Researcher: The target is an ArsR family transcriptional regulator from unclassified Candidatus Bathyarchaeota, possibly one domain of it: MRTPLHTAIVELLAKNPSGLTDVEIYEKLKEQYEELSFNQLMKILLKLEINGIVRVTRYQKDTLKVELLTE

The starting antibody Fv is: VH: EVQLVQSGAEVKKPGESLKISCKGSGYSFTDYFIGWVRQMPGKGLEWMGIILAKLSYIRYSPSFQGQVTISADKSITTAYLQWSSLKASDTAMYYCARTLTLASLADYALWGQGTLVTVSS VL: DIVMTQTPLSSPVTLGQPASISCRSSQSLDFEDLPAGLSWLQQRPGQPPRLLIYEASNRASGVPDRFSGSGAGTDFTLKISRVEAEDVGVYYCMQDNHDPATFGGGTKVEIK

This is the structural model for those sequences.
Amino acid sequence: MRTPLHTAIVELLAKNPSGLTDVEIYEKLKEQYEELSFNQLMKILLKLEINGIVRVTRYQKDTLKVELLTE
Amino acid sequence: EVQLVQSGAEVKKPGESLKISCKGSGYSFTDYFIGWVRQMPGKGLEWMGIILAKLSYIRYSPSFQGQVTISADKSITTAYLQWSSLKASDTAMYYCARTLTLASLADYALWGQGTLVTVSS
Amino acid sequence: DIVMTQTPLSSPVTLGQPASISCRSSQSLDFEDLPAGLSWLQQRPGQPPRLLIYEASNRASGVPDRFSGSGAGTDFTLKISRVEAEDVGVYYCMQDNHDPATFGGGTKVEIK
């Protein structure tokens, strides 16, 4: 049984405390979750931000930066 | 009152530019996605793209990529749809719509009244 | 792009009788424990679309309980238990699980 997706995201961000872009997160997760779409990732990231688990900010023109909140 | 109010109907000629607007009021404008939807005369609905103004995050349907520009002005809570050179095939009703929740991409719960664009030679 | 196929194209219905509209996606909308990103819209003549159902089965605020949505995977259904005159219009399904978001072709409900 593979890791729940939200857990995998949190673990990935914990290993990268300066944050990752949405594209970097997508590419890494796609290795384990081949059926994952970018829309599904975006929905999860926004939910995590609403719940205060991550911060999502604009990074460049078409990418977002995602950081784990450590409170 | 929570609403989306679109700019008025337009009659244009091929080759002209156009920018239509969608003003959101009564809610936190920058926190929700705004989508644009085209409906050609007598046809169904077509998803054109979305914008999340707080992040300047814009996504286009491949069918409309390079054909239109989606933008927003946060200071006046307004989203825009823009053509640099209209074609007769751009004749349609254009709707803006806001998502149901902050985590929704296309569950459009709030709709503008539509902007009819007519392009004829 | 995910193709959303609606049937029937037209559904003439006697007042007070049920109507059932089918929507099939070209790929599954199931993914992990996430709700299906499938919604149903109603467009009455001369009006903008109105959200009826989101996440396959949740009724939007203010939508009468005669509207219900169901389904999973590739097959989804909108049911109107007792069609009323105000239900005349075109109904669209829409998915946002896959990029780009796509609509079904629409189903016209009319009173015969």

Modeller: All structures here, and all verdicts on whether binding rises, falls or holds, are computed rather than measured.

Researcher: Numbering sequentially along each chain, with target residues unprefixed, the first step swaps heavy-chain H:Leu55 to Asp and light-chain L:Leu34 to Phe. What happens?

Modeller: The variant is a poorer predicted binder. H:Leu55 rests against Val56, Thr57 and Leu64, which Asp only grazes, and H:Ser56 loses its hydrogen bond to Arg58. L:Phe34 keeps the Ile44 contact. A short acid probably suits that largely nonpolar patch badly.

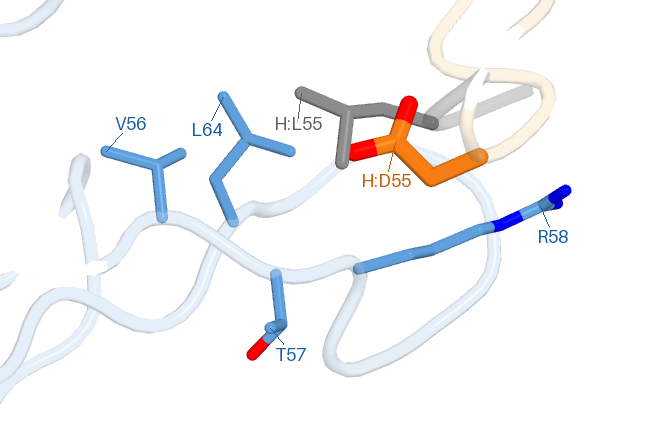
H:Leu55 to Asp beside Val56, Thr57 and Leu64, with the old side chain gray, the new orange and target residues blue. These views use one predicted model apiece and draw its polar contacts as dashes; the description keeps to bonds found in a majority of the models.

Researcher: What about H:Leu55 to Tyr with L:Phe31 to Arg?

Modeller: They are predicted to destabilize the complex greatly. No reliable pose emerges, but the parent's L:Phe31 lies against Leu5, Glu35, Leu36 and Gln40, packing that a flexible, charged side chain may fail to replace.

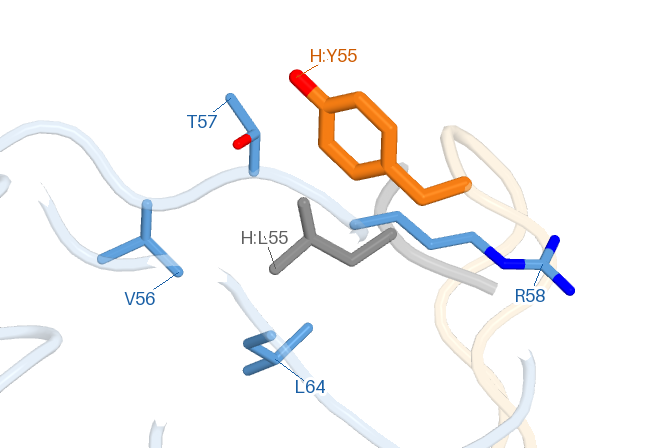
H:Leu55 to Tyr, overlaid on the parent's pose near Val56 and Leu64.

Researcher: And H:Leu55 to His with L:Leu34 to Met?

Modeller: This is a better predicted binder and becomes the parent. His still touches Val56 and Leu64, and adds hydrogen bonds to Glu49 and the Val56 backbone. Met reaches Gln40 and Lys43 as well as Ile44. Either gain may outweigh losing the hydrogen bond between H:Ser56 and Arg58.

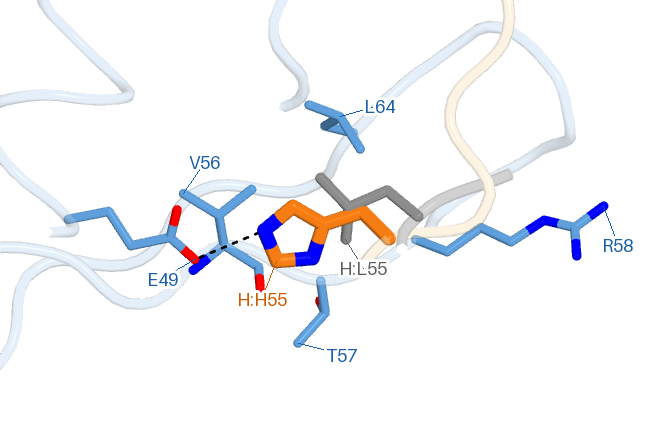
H:Leu55 to His beside Glu49, Val56 and Leu64.

Researcher: Next, H:Leu102 to Trp and L:Glu32 to Gln?

Modeller: The pair is predicted to destabilize the complex. Trp meets Ile50 as Leu does, though H:Leu105 loses Met42. Gln trades a salt bridge with Arg2 for hydrogen bonds to the Thr3 and Leu5 backbone, perhaps an inadequate substitute for paired charges.

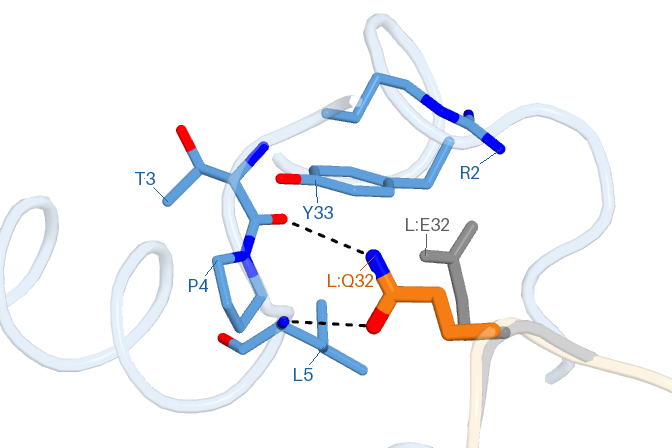
L:Glu32 to Gln near Arg2, Thr3 and Leu5.

Researcher: How do L:Asp96 to Trp and L:Asn97 to Leu fare?

Modeller: They give a far poorer predicted binder, with no dependable pose. In the parent, these positions make backbone hydrogen bonds with Asn39 and Ser37, and L:Asp96 pairs with Lys43. Trp removes that charge, and the added bulk could disturb the loop.

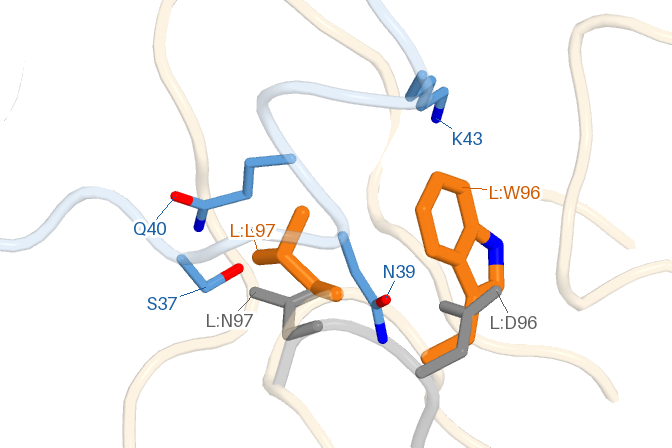
L:Asp96 to Trp and L:Asn97 to Leu near Ser37, Asn39 and Lys43.

Researcher: H:Phe33 to Pro with L:His98 to Gln?

Modeller: Predicted binding is about unchanged, and the parent stays. Pro gives up the ring's contact with Leu46, while Gln loses the backbone hydrogen bond to Asn39. Neither interaction seems essential.

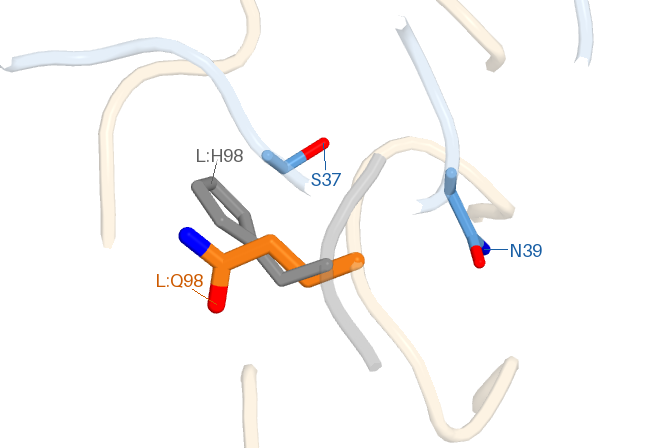
L:His98 to Gln beside Ser37 and Asn39.

Researcher: What follows from L:Met34 to Trp and L:Gly37 to Leu?

Modeller: A large destabilization is predicted, and the new contacts are uncertain. L:Met34 fits against Gln40, Lys43 and Ile44, and L:Gly37 just brushes Lys43, so enlarging both may crowd this target helix.

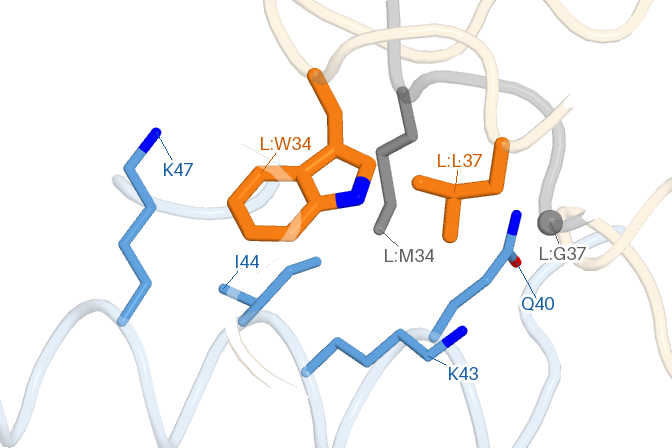
L:Met34 to Trp and L:Gly37 to Leu near Gln40, Lys43 and Ile44.

Researcher: And H:Ala103 to Trp with H:Leu105 to Gly?

Modeller: That variant is a much poorer predicted binder and cannot be placed reliably. The parent's H:Ala103 sits against Lys47, while H:Leu105 covers Asn39, Met42 and Lys43. Trp may not fit, and Gly leaves no side chain to pack.

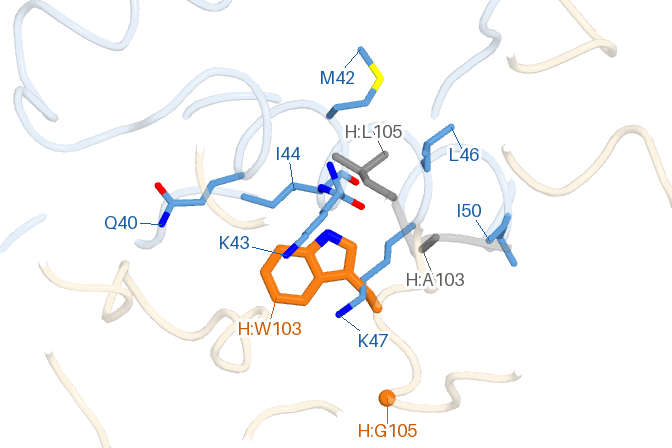
H:Ala103 to Trp and H:Leu105 to Gly, overlaid on the parent's pose near Met42, Lys43 and Lys47.

Researcher: What about L:Glu32 to Lys and L:Asp99 to Ala?

Modeller: These swaps are predicted to destabilize the complex severely, leaving its geometry unclear. L:Asp99 only skims Asn39, whereas L:Glu32 pairs with Arg2, so repulsion between Lys and that arginine is a plausible cause.

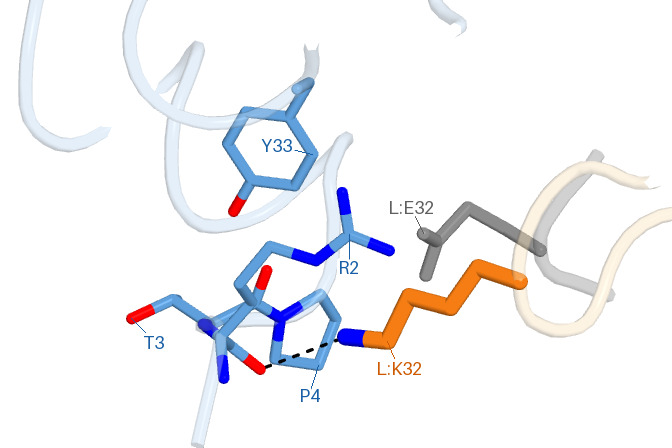
L:Glu32 to Lys near Arg2 and Tyr33.

Researcher: Then H:His55 to Lys with L:Met34 to Leu?

Modeller: It is a comparable predicted binder, so the parent is kept. Lys retains the Val56 and Leu64 interactions and forms a salt bridge with Glu49, while H:Lys54 loses its own. Leu touches only Ile44, and L:His98 loses its bond to Asn39. Gains and losses may cancel.

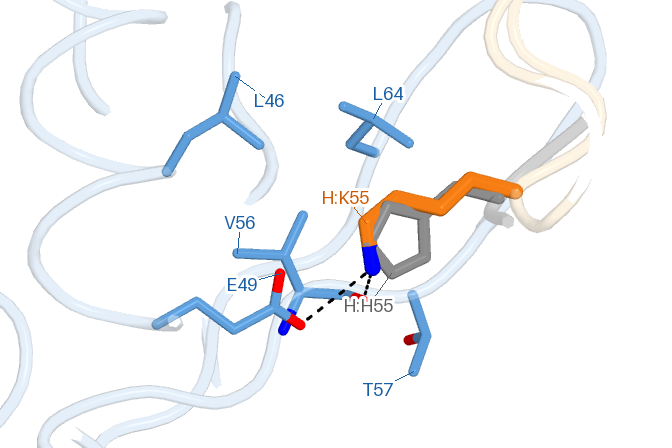
H:His55 to Lys beside Glu49, Val56 and Leu64.

Researcher: How about H:Lys54 to Tyr and H:His55 to Ile?

Modeller: The result is a poorer predicted binder. Tyr makes no lasting contact, and Ile rests only on Thr57. Both links to Glu49 disappear, along with the bond to the Val56 backbone, suggesting that this site wants a hydrogen-bond donor.

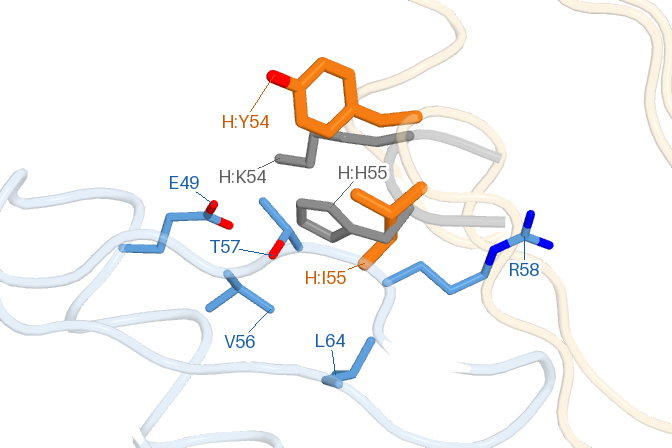
H:Lys54 to Tyr and H:His55 to Ile near Glu49, Val56 and Thr57.

Researcher: And H:His55 to Leu with L:Gly37 to Asp?

Modeller: The complex is predicted to be far less stable, with no trustworthy pose. Leu cannot make the histidine's hydrogen bonds, but the starting design tolerates it, which casts suspicion on L:Asp37. Despite nearby Lys43, that position may need glycine's small size or flexibility.

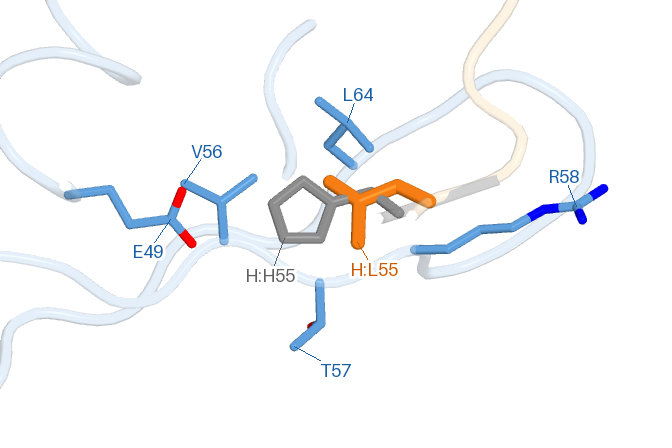
H:His55 to Leu beside Glu49, Val56 and Leu64.

Researcher: What do L:Asp30 to Gly and L:Asn97 to Thr do?

Modeller: They are predicted to stabilize the complex, and both carry forward. Thr keeps the backbone hydrogen bond to Ser37 and adds packing against Gln40. Gly lightly touches Gln40, where Asp has no regular partner, although L:Met34 loses Lys43. A closer fit around Gln40 may explain the gain.

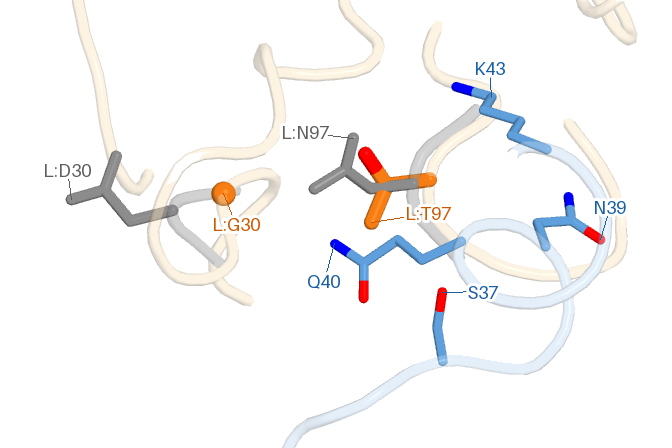
L:Asp30 to Gly and L:Asn97 to Thr near Ser37 and Gln40.

Researcher: Next, H:Lys54 to Arg and H:Ser56 to Asp?

Modeller: This step yields a far poorer predicted binder. Local contacts don't explain it, since Arg keeps the Glu49 salt bridge and Asp turns simple contact with Arg58 into another. Losses elsewhere may matter: H:Arg59 loses its hydrogen bond to Asn39, H:Leu105 its packing there, and H:Leu102 its contact with Ile50.

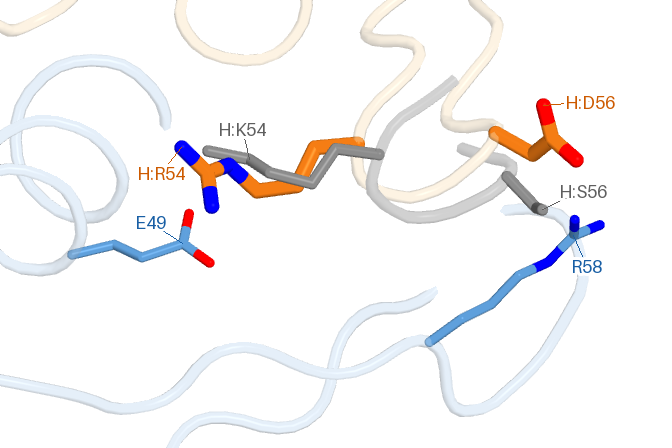
H:Lys54 to Arg and H:Ser56 to Asp beside Glu49 and Arg58.

Researcher: And H:His55 to Lys with H:Leu102 to Arg?

Modeller: Together they make a better predicted binder, the new parent. H:Lys55 again takes over the Glu49 salt bridge from H:Lys54 while holding Val56 and Leu64. Arg lies against Ile50 as Leu does, and H:Phe33 loses Leu46. The earlier step with H:Lys55 is neutral in a different setting, so neither swap can take sole credit.

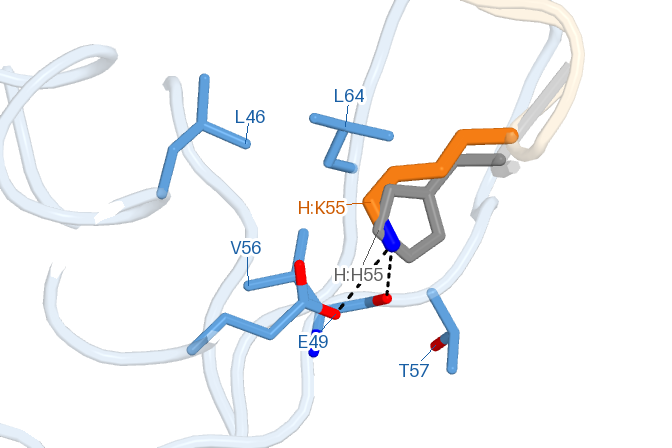
H:His55 to Lys near Leu46, Glu49, Val56 and Leu64.

Researcher: Which design is best overall?

Modeller: This latest parent, a far better predicted binder than the start, with a confidently modelled interface. It carries H:Leu55 to Lys, H:Leu102 to Arg, L:Asp30 to Gly, L:Leu34 to Met and L:Asn97 to Thr: VH: EVQLVQSGAEVKKPGESLKISCKGSGYSFTDYFIGWVRQMPGKGLEWMGIILAKKSYIRYSPSFQGQVTISADKSITTAYLQWSSLKASDTAMYYCARTLTRASLADYALWGQGTLVTVSS VL: DIVMTQTPLSSPVTLGQPASISCRSSQSLGFEDMPAGLSWLQQRPGQPPRLLIYEASNRASGVPDRFSGSGAGTDFTLKISRVEAEDVGVYYCMQDTHDPATFGGGTKVEIK

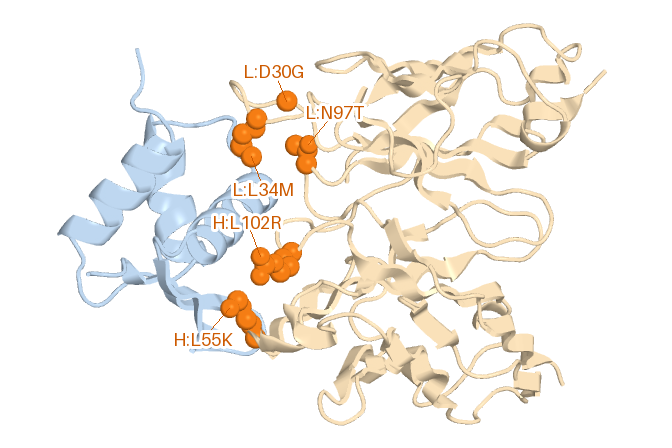
The whole final complex, with the target pale blue, the binder pale orange and side chains that differ from the start as orange spheres.

Researcher: What does this target want from a binder?

Modeller: Every step pairs two swaps, so single-position preferences are inferences. The predictions favor Lys or His at H:55, bonding to Glu49 and the Val56 backbone while packing against Leu64. They also favor acids at L:32 and L:96, facing Arg2 and Lys43.

Along the target helix from Asn39 to Ile50, they favor close packing from aromatic L:Phe31, flexible L:Met34, compact L:Thr97 and H:Ala103, nonpolar H:Leu105, and Arg or Leu at H:102. H:Phe33 and L:His98 appear more replaceable.

They disfavor removing those acids, stripping the packing at L:31 or H:105, putting Trp at L:34 or H:103, and replacing L:Gly37. Even an added salt bridge can accompany much weaker predicted binding when contacts elsewhere are lost.